# Substitutions in a nanobody against a Pedobacter response regulator receiver

The target was a response regulator receiver from Pedobacter.

Target sequence: MGKEVFILEDDKDIGFILNHVLFEHGYQVSVYENLSDIRQGLDDHLPDLLLMDVRLPDGNGLDLCAELKSAEGDSLPILMMSADLDVHLNSICVADEFIAKPFDLNVILGKIEFHLRKAG

Starting nanobody, numbered sequentially: QVQLQESGGGLVQAGGSLRLSCAVSGINLGPSGHYWYRQAPGKQRELVAIIHGEDFTLYADSAKGRFTISRDNTKNTVYLQMDNLKPEDTAVYYCNAEYGRDFYWGQGTQVTVSS

The predicted pose of the binder on its target:
Amino acid sequence: MGKEVFILEDDKDIGFILNHVLFEHGYQVSVYENLSDIRQGLDDHLPDLLLMDVRLPDGNGLDLCAELKSAEGDSLPILMMSADLDVHLNSICVADEFIAKPFDLNVILGKIEFHLRKAG
Amino acid sequence: QVQLQESGGGLVQAGGSLRLSCAVSGINLGPSGHYWYRQAPGKQRELVAIIHGEDFTLYADSAKGRFTISRDNTKNTVYLQMDNLKPEDTAVYYCNAEYGRDFYWGQGTQVTVSS
């Protein structure tokens, strides 16, 4: 209810849908389409939760996730969306969740709510 | 001015089919997102199906493979075809859309699936 969610998603349909649905559920939402833009947004301020695609046009979201977890620890929940969850088995993975694509938005909403209640 | 009006609900036996309609008035149907939600008694409202742009669709796991969302711009109407209905599909179904910065909801149509 007024919690802020940053979304990193380069698919315009998915980005629009996520923005609509999260806003309807009472979140403040910012949608970024690439790593360069979200890094600028994160330099300005941190959100309460970050929902992030793994594959972006300008790089890998897992690198940004690792940077943020190193700097912020558990204070910033990070949920990753990926088309291939198996690829992450051998990586240094610190995200709070990995969500398979294609996803059920009711599941994403539930995970956002859960992690926002946990985060202090 | 903009109004969404659902119809097509009713009582149907398990395994049956229904087609819900969401008629839009006050604006021409465009590539905007259109959403079907449902709410069973005592439960939270949940997403069922989404159509956005020309042909992008997304479904809840509970609906995938059984429900189909579609849009007919000549009739200014969004549809939800529901096949192989189950008692757990019993709910009030709502259509929802965003035009500009404004959100619109229909009043809902009851779907009751008996065993």
């Amino acid at each position: 209810m007024g919690k802020e969610v940053f979304i990193l998603e380069d698919d315009k349909d998915i980005g629009f849908i996520l923005n609509h649905v999260l806003f309807e559920h009472g979140y403040q939402v910012s949608v970024y389409e690439n790593l360069s833009d979200i890094r600028q947004g994160l330099d300005d301020h941190l959100p309460d939760l970050l929902l992030m695609d793994v594959r972006l046009p300008d790089g890998n979201g897992l690198d940004l996730c690792a940077e943020l977890k190193s700097a912020e620890g558990d204070s910033l929940p990070i949920l990753m969306m990926s088309a291939d969850l198996d690829v992450h088995l051998n990586s240094i993975c610190v995200a709070d969740e990995f969500i398979a694509k294609p996803f059920d938005l009711n599941v994403i909403l539930g995970k956002i709510e859960f992690h926002l209640r946990k985060a202090g | 001015q903009v109004q969404l009006q659902e119809s097509g609900g009713g009582l149907v036996q398990a395994g049956g089919s229904l087609r819900l309609s969401c008629a839009v008035s006050g604006i021409n149907l465009g590539p905007s997102g259109h959403y079907w939600y449902r709410q069973a008694p005592g439960k939270q409202r949940e997403l069922v199906a989404i159509i956005h742009g020309e042909d992008f669709t997304l479904y809840a796991d509970s609906a995938k493979g059984r429900f189909t969302i579609s849009r007919d711009n000549t009739k200014n109407t969004v549809y939800l075809q529901m096949d192989n209905l189950k008692p757990e599909d019993t709910a009030v179904y709502y259509c929802n859309a965003e035009y500009g910065r404004d959100f619109y909801w229909g009043q809902g149509t009851q779907v009751t699936v008996s065993s």

Every structure and binding outcome described here was predicted by computer rather than measured.

## His52Tyr

In CDR2, His52Tyr was predicted to diminish binding sharply. The histidine had hydrogen-bonded to the target's Asp13 and rested against Asp13, Phe16 and Ile17 on a helix. With tyrosine, the nanobody could not be placed reliably, perhaps because the larger ring did not fit. The starting design remained the parent, the best so far and the basis for the next substitution.

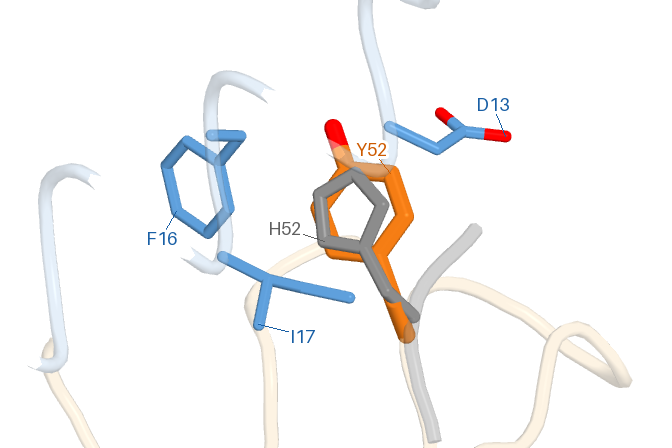
His52Tyr, with the old side chain in gray, the new one in orange, and target residues Asp13, Phe16 and Ile17 in blue. The close-ups each come from a single predicted structure, whose polar contacts are dashed; the text goes by what most predictions agree on, which may be fewer bonds.

## Phe103Gln

The CDR3 substitution Phe103Gln was predicted to be tolerated. Glutamine kept the phenylalanine's contacts with target His20 and Glu24 but lost Phe23, while the nanobody's Leu58 traded target Leu105 for Ile17. With no clear gain, the parent stayed.

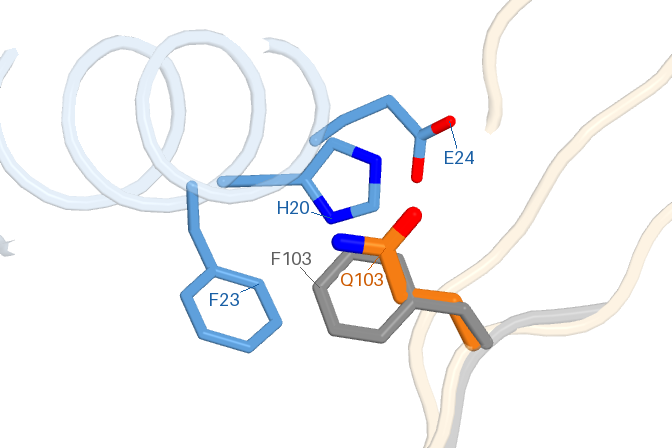
Phe103Gln beside target His20, Phe23 and Glu24.

## Phe103His

At the same position, Phe103His was predicted to boost binding. Histidine touched target His20, Phe23 and Glu24, as phenylalanine had, and added a hydrogen bond to Glu24. A ring with polar nitrogens probably suited this partly aromatic, partly acidic patch. This design became the parent.

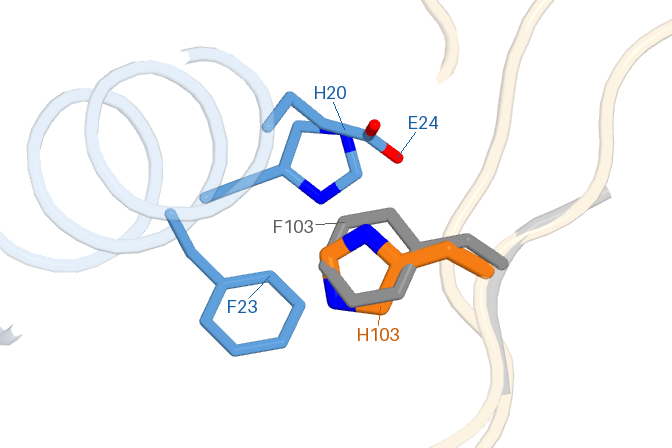
Phe103His beside target His20, Phe23 and Glu24.

## Leu58Trp

Leu58Trp, in CDR2, was predicted to be damaging and was dropped. Leucine had lain against the target's own Phe103 and Leu105. Tryptophan lay against Asp104 and Leu105 and hydrogen-bonded to the backbone of target Phe103, which apparently did not make up for the altered hydrophobic fit.

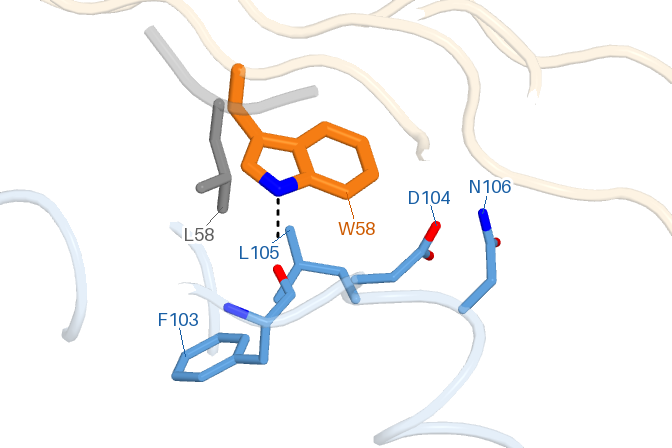
Leu58Trp with target Phe103, Asp104, Leu105 and Asn106.

## Phe56Asn

A large loss of binding was predicted for Phe56Asn. This CDR2 phenylalanine had covered target Asp13, Ile14 and Ile17, and without it no dependable complex emerged. Small, polar asparagine was probably a poor partner for the isoleucines, and the parent was kept.

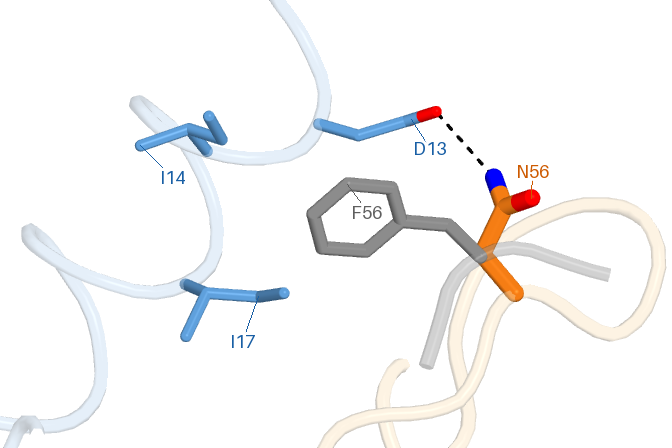
Phe56Asn with target Asp13, Ile14 and Ile17.

## Gly53Arg

Gly53Arg, also in CDR2, was predicted to be neutral and was not adopted. Glycine had only grazed target Asp13, whereas arginine formed a salt bridge with it. The cost of pulling charges out of water and fixing a flexible side chain may have cancelled the benefit.

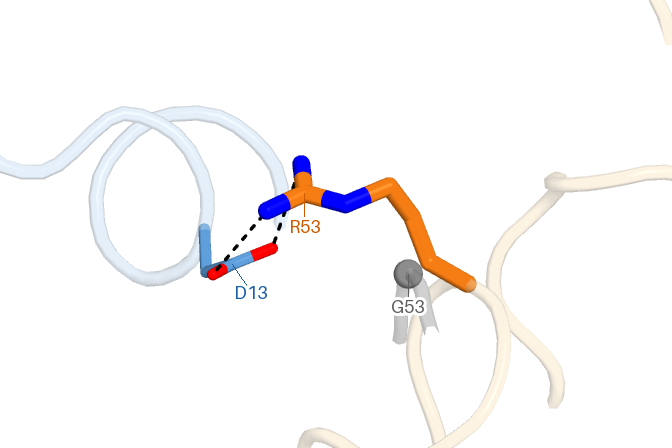
Gly53Arg next to target Asp13.

## His52Met

His52Met was predicted to be severely damaging, so histidine stayed. No trustworthy binding arrangement replaced the one in which its ring met target Asp13, Phe16 and Ile17. Taken with the tyrosine result, this suggested that the site depended on histidine's compact shape, its hydrogen bond to Asp13, or both.

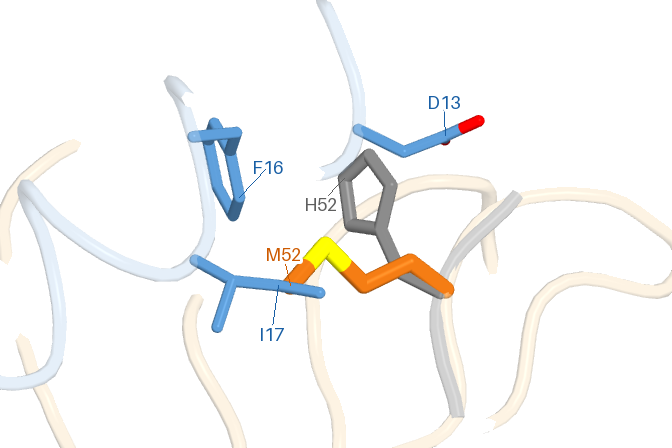
His52Met overlaid on the parent's pose, with target Asp13, Phe16 and Ile17.

## Tyr35His

In CDR1, Tyr35His was predicted to diminish binding greatly and was discarded. Tyrosine had leaned on target His20 and Val21, while the histidine design had no convincing placement. A smaller, more polar ring may have served poorly beside the valine.

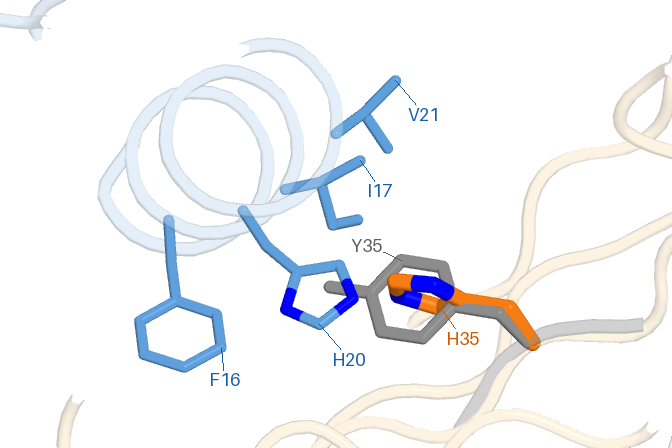
Tyr35His overlaid on the parent's pose, with target Phe16, Ile17, His20 and Val21.

## Tyr35Phe

Tyr35Phe was predicted to be advantageous. Without its hydroxyl, the ring still met target His20 and Val21 and also reached Phe16, as did the nanobody's Glu98. This stretch of helix seemed to prefer a wholly nonpolar ring. The design, carrying Tyr35Phe+Phe103His, became the parent.

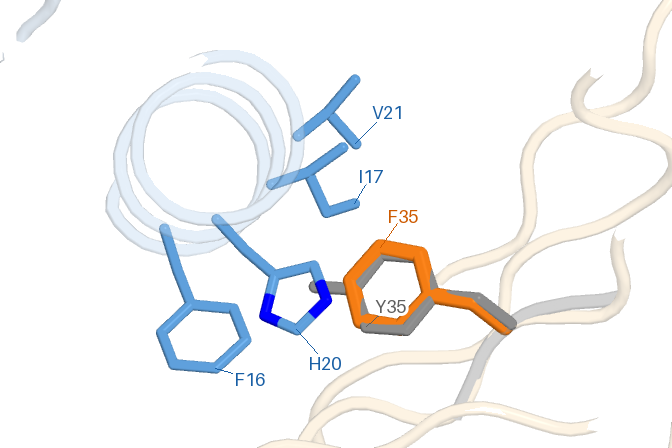
Tyr35Phe among target Phe16, Ile17, His20 and Val21.

## Phe56Ile

Predicted binding diminished with Phe56Ile, and the parent stood. Isoleucine retained contact with target Asp13 but lost Ile14 and Ile17, so hydrophobicity without the ring's reach seemed insufficient. New contacts elsewhere did not compensate: nanobody Asn96 hydrogen-bonded to target Glu24, and nanobody Glu98 pressed against target His20.

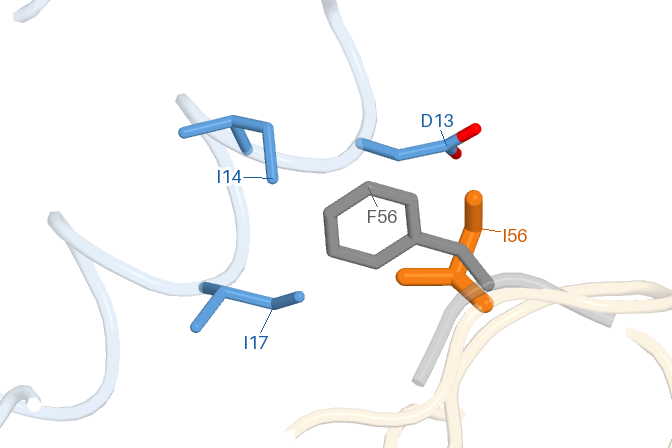
Phe56Ile with target Asp13, Ile14 and Ile17.

## Ile50Val

Shortening a CDR2 side chain with Ile50Val was predicted to be tolerated. Valine preserved the contact with target Ile17, although the nanobody's Leu47 lost touch with target Val21. Either branched side chain appeared adequate, and isoleucine was retained.

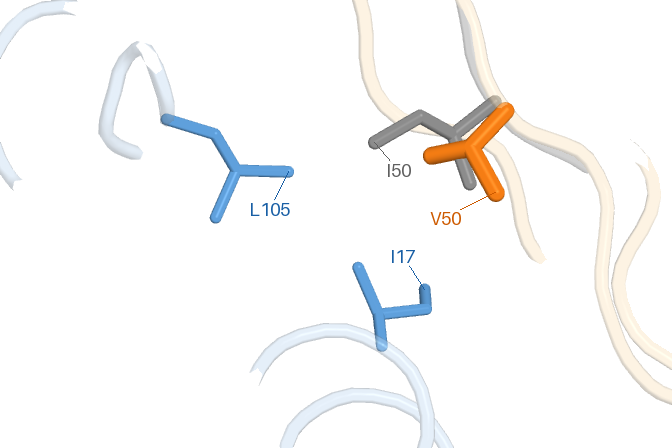
Ile50Val near target Ile17 and Leu105.

## Phe56Asn on the Phe35 parent

Repeated on the newer parent, Phe56Asn was again predicted to be highly damaging and was set aside. Removing the ring from target Asp13, Ile14 and Ile17 left the binding mode uncertain, even with the nanobody's Phe35 in place.

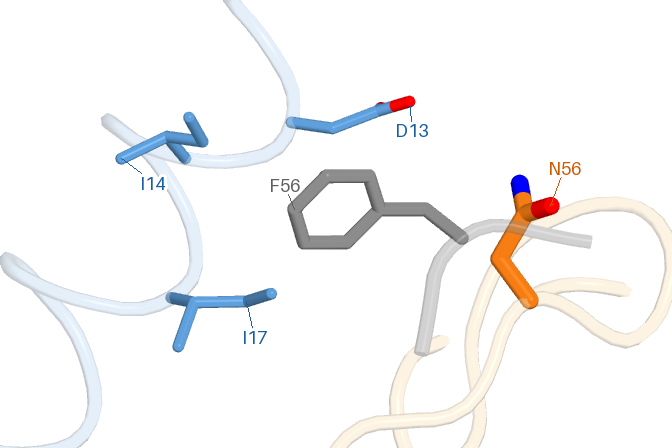
Phe56Asn beside target Asp13, Ile14 and Ile17.

## Ala97Gly

Ala97Gly, in CDR3, was predicted to leave binding about the same and was not carried forward. Both residues only brushed target His20, so the missing methyl group probably had little to offer the interface.

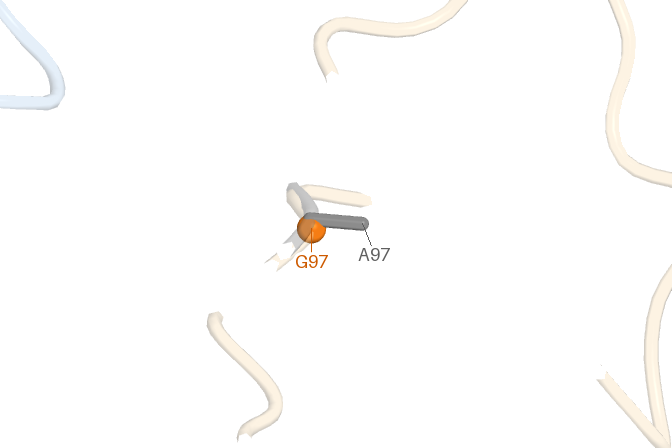
Ala97Gly, with no target residue close enough to be drawn.

## Phe35Gln

Phe35Gln was predicted to diminish binding steeply, leaving the parent unchanged. Phenylalanine had sat against target Phe16, His20 and Val21, but glutamine gave no reliable complex. Like histidine earlier, it was probably too polar and offered too little hydrophobic surface.

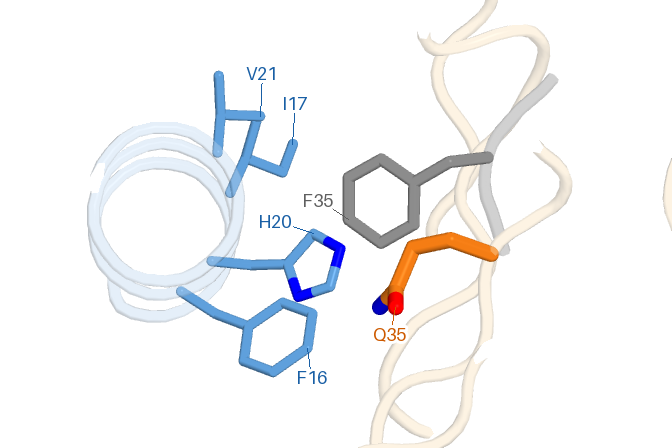
Phe35Gln among target Phe16, Ile17, His20 and Val21.

## His103Thr

Back in CDR3, His103Thr was predicted to be damaging and was not kept. In this parent, histidine touched target His20, Phe23 and Glu24 and hydrogen-bonded to His20 and Glu24. Threonine kept only the contact and bond with Glu24, and the nanobody's Trp105 no longer rested on that glutamate. Bonding to Glu24 apparently could not replace the ring's wider coverage.

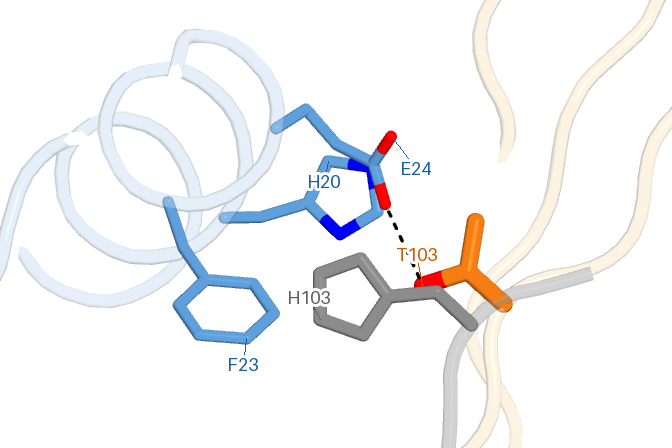
His103Thr beside target His20, Phe23 and Glu24.

## Gly33Met

The prediction for Gly33Met, in CDR1, was a severe loss of binding, so glycine stayed. It had made only glancing contact with target Phe16, yet the methionine design could not be positioned with confidence. Contacts alone did not explain this, though a long side chain may have lacked room.

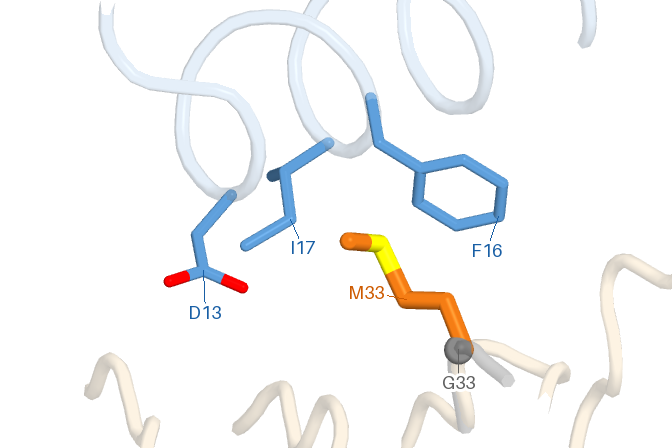
Gly33Met overlaid on the parent's pose, with target Asp13, Phe16 and Ile17.

## Gly33Thr

Gly33Thr was also predicted to be very damaging and was rejected. Even this smaller side chain near target Phe16 left no credible complex. The position may have been too cramped, or the loop may have needed a backbone shape that glycine adopts most easily.

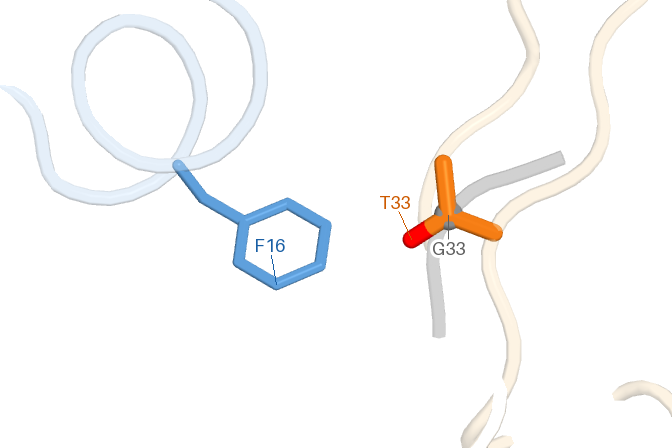
Gly33Thr next to target Phe16.

## Tyr35Phe+Phe103His and what the target wants

The best design carried Tyr35Phe+Phe103His. It was predicted to bind far better than the starting nanobody, with a confidently modelled interface.

Final sequence: QVQLQESGGGLVQAGGSLRLSCAVSGINLGPSGHFWYRQAPGKQRELVAIIHGEDFTLYADSAKGRFTISRDNTKNTVYLQMDNLKPEDTAVYYCNAEYGRDHYWGQGTQVTVSS

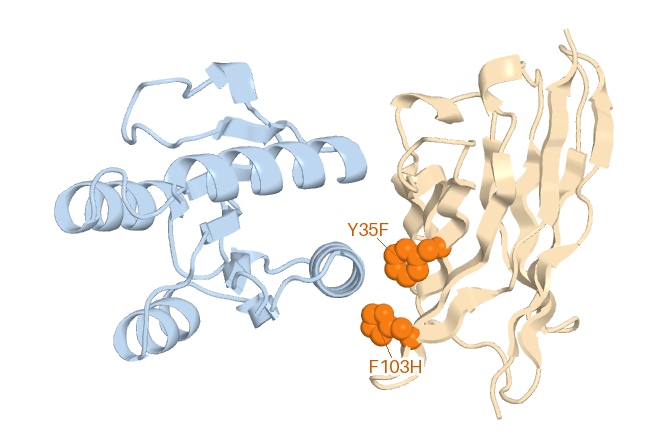
The final complex, with the target in pale blue, the nanobody in pale orange and the Tyr35Phe+Phe103His side chains as orange spheres.

The predictions favored a set of nanobody rings along the target helix from Asp13 to Glu24. Phenylalanine did best at position 35, against target Phe16, His20 and Val21, and at 56, over target Ile14 and Ile17. Histidine did best where a ring could also hydrogen-bond to an acid: at 52 with target Asp13, and at 103 with target Glu24.

Around these, the predictions preferred leucine to tryptophan at 58, beside target Leu105, accepted isoleucine or valine at 50, and favored keeping glycine at 33. The nanobody's Tyr37, Leu47, Asp61, Asn96, Glu98 and Trp105 also contacted the target, but their importance was untested.

The changes to avoid, by these predictions, were smaller polar residues at 35, loss of the ring at 56, replacement of His52, threonine at 103, and added bulk at 33 or 58. A new salt bridge or hydrogen bond did not guarantee better predicted binding. The substitutions that helped kept the existing ring contacts and added to them.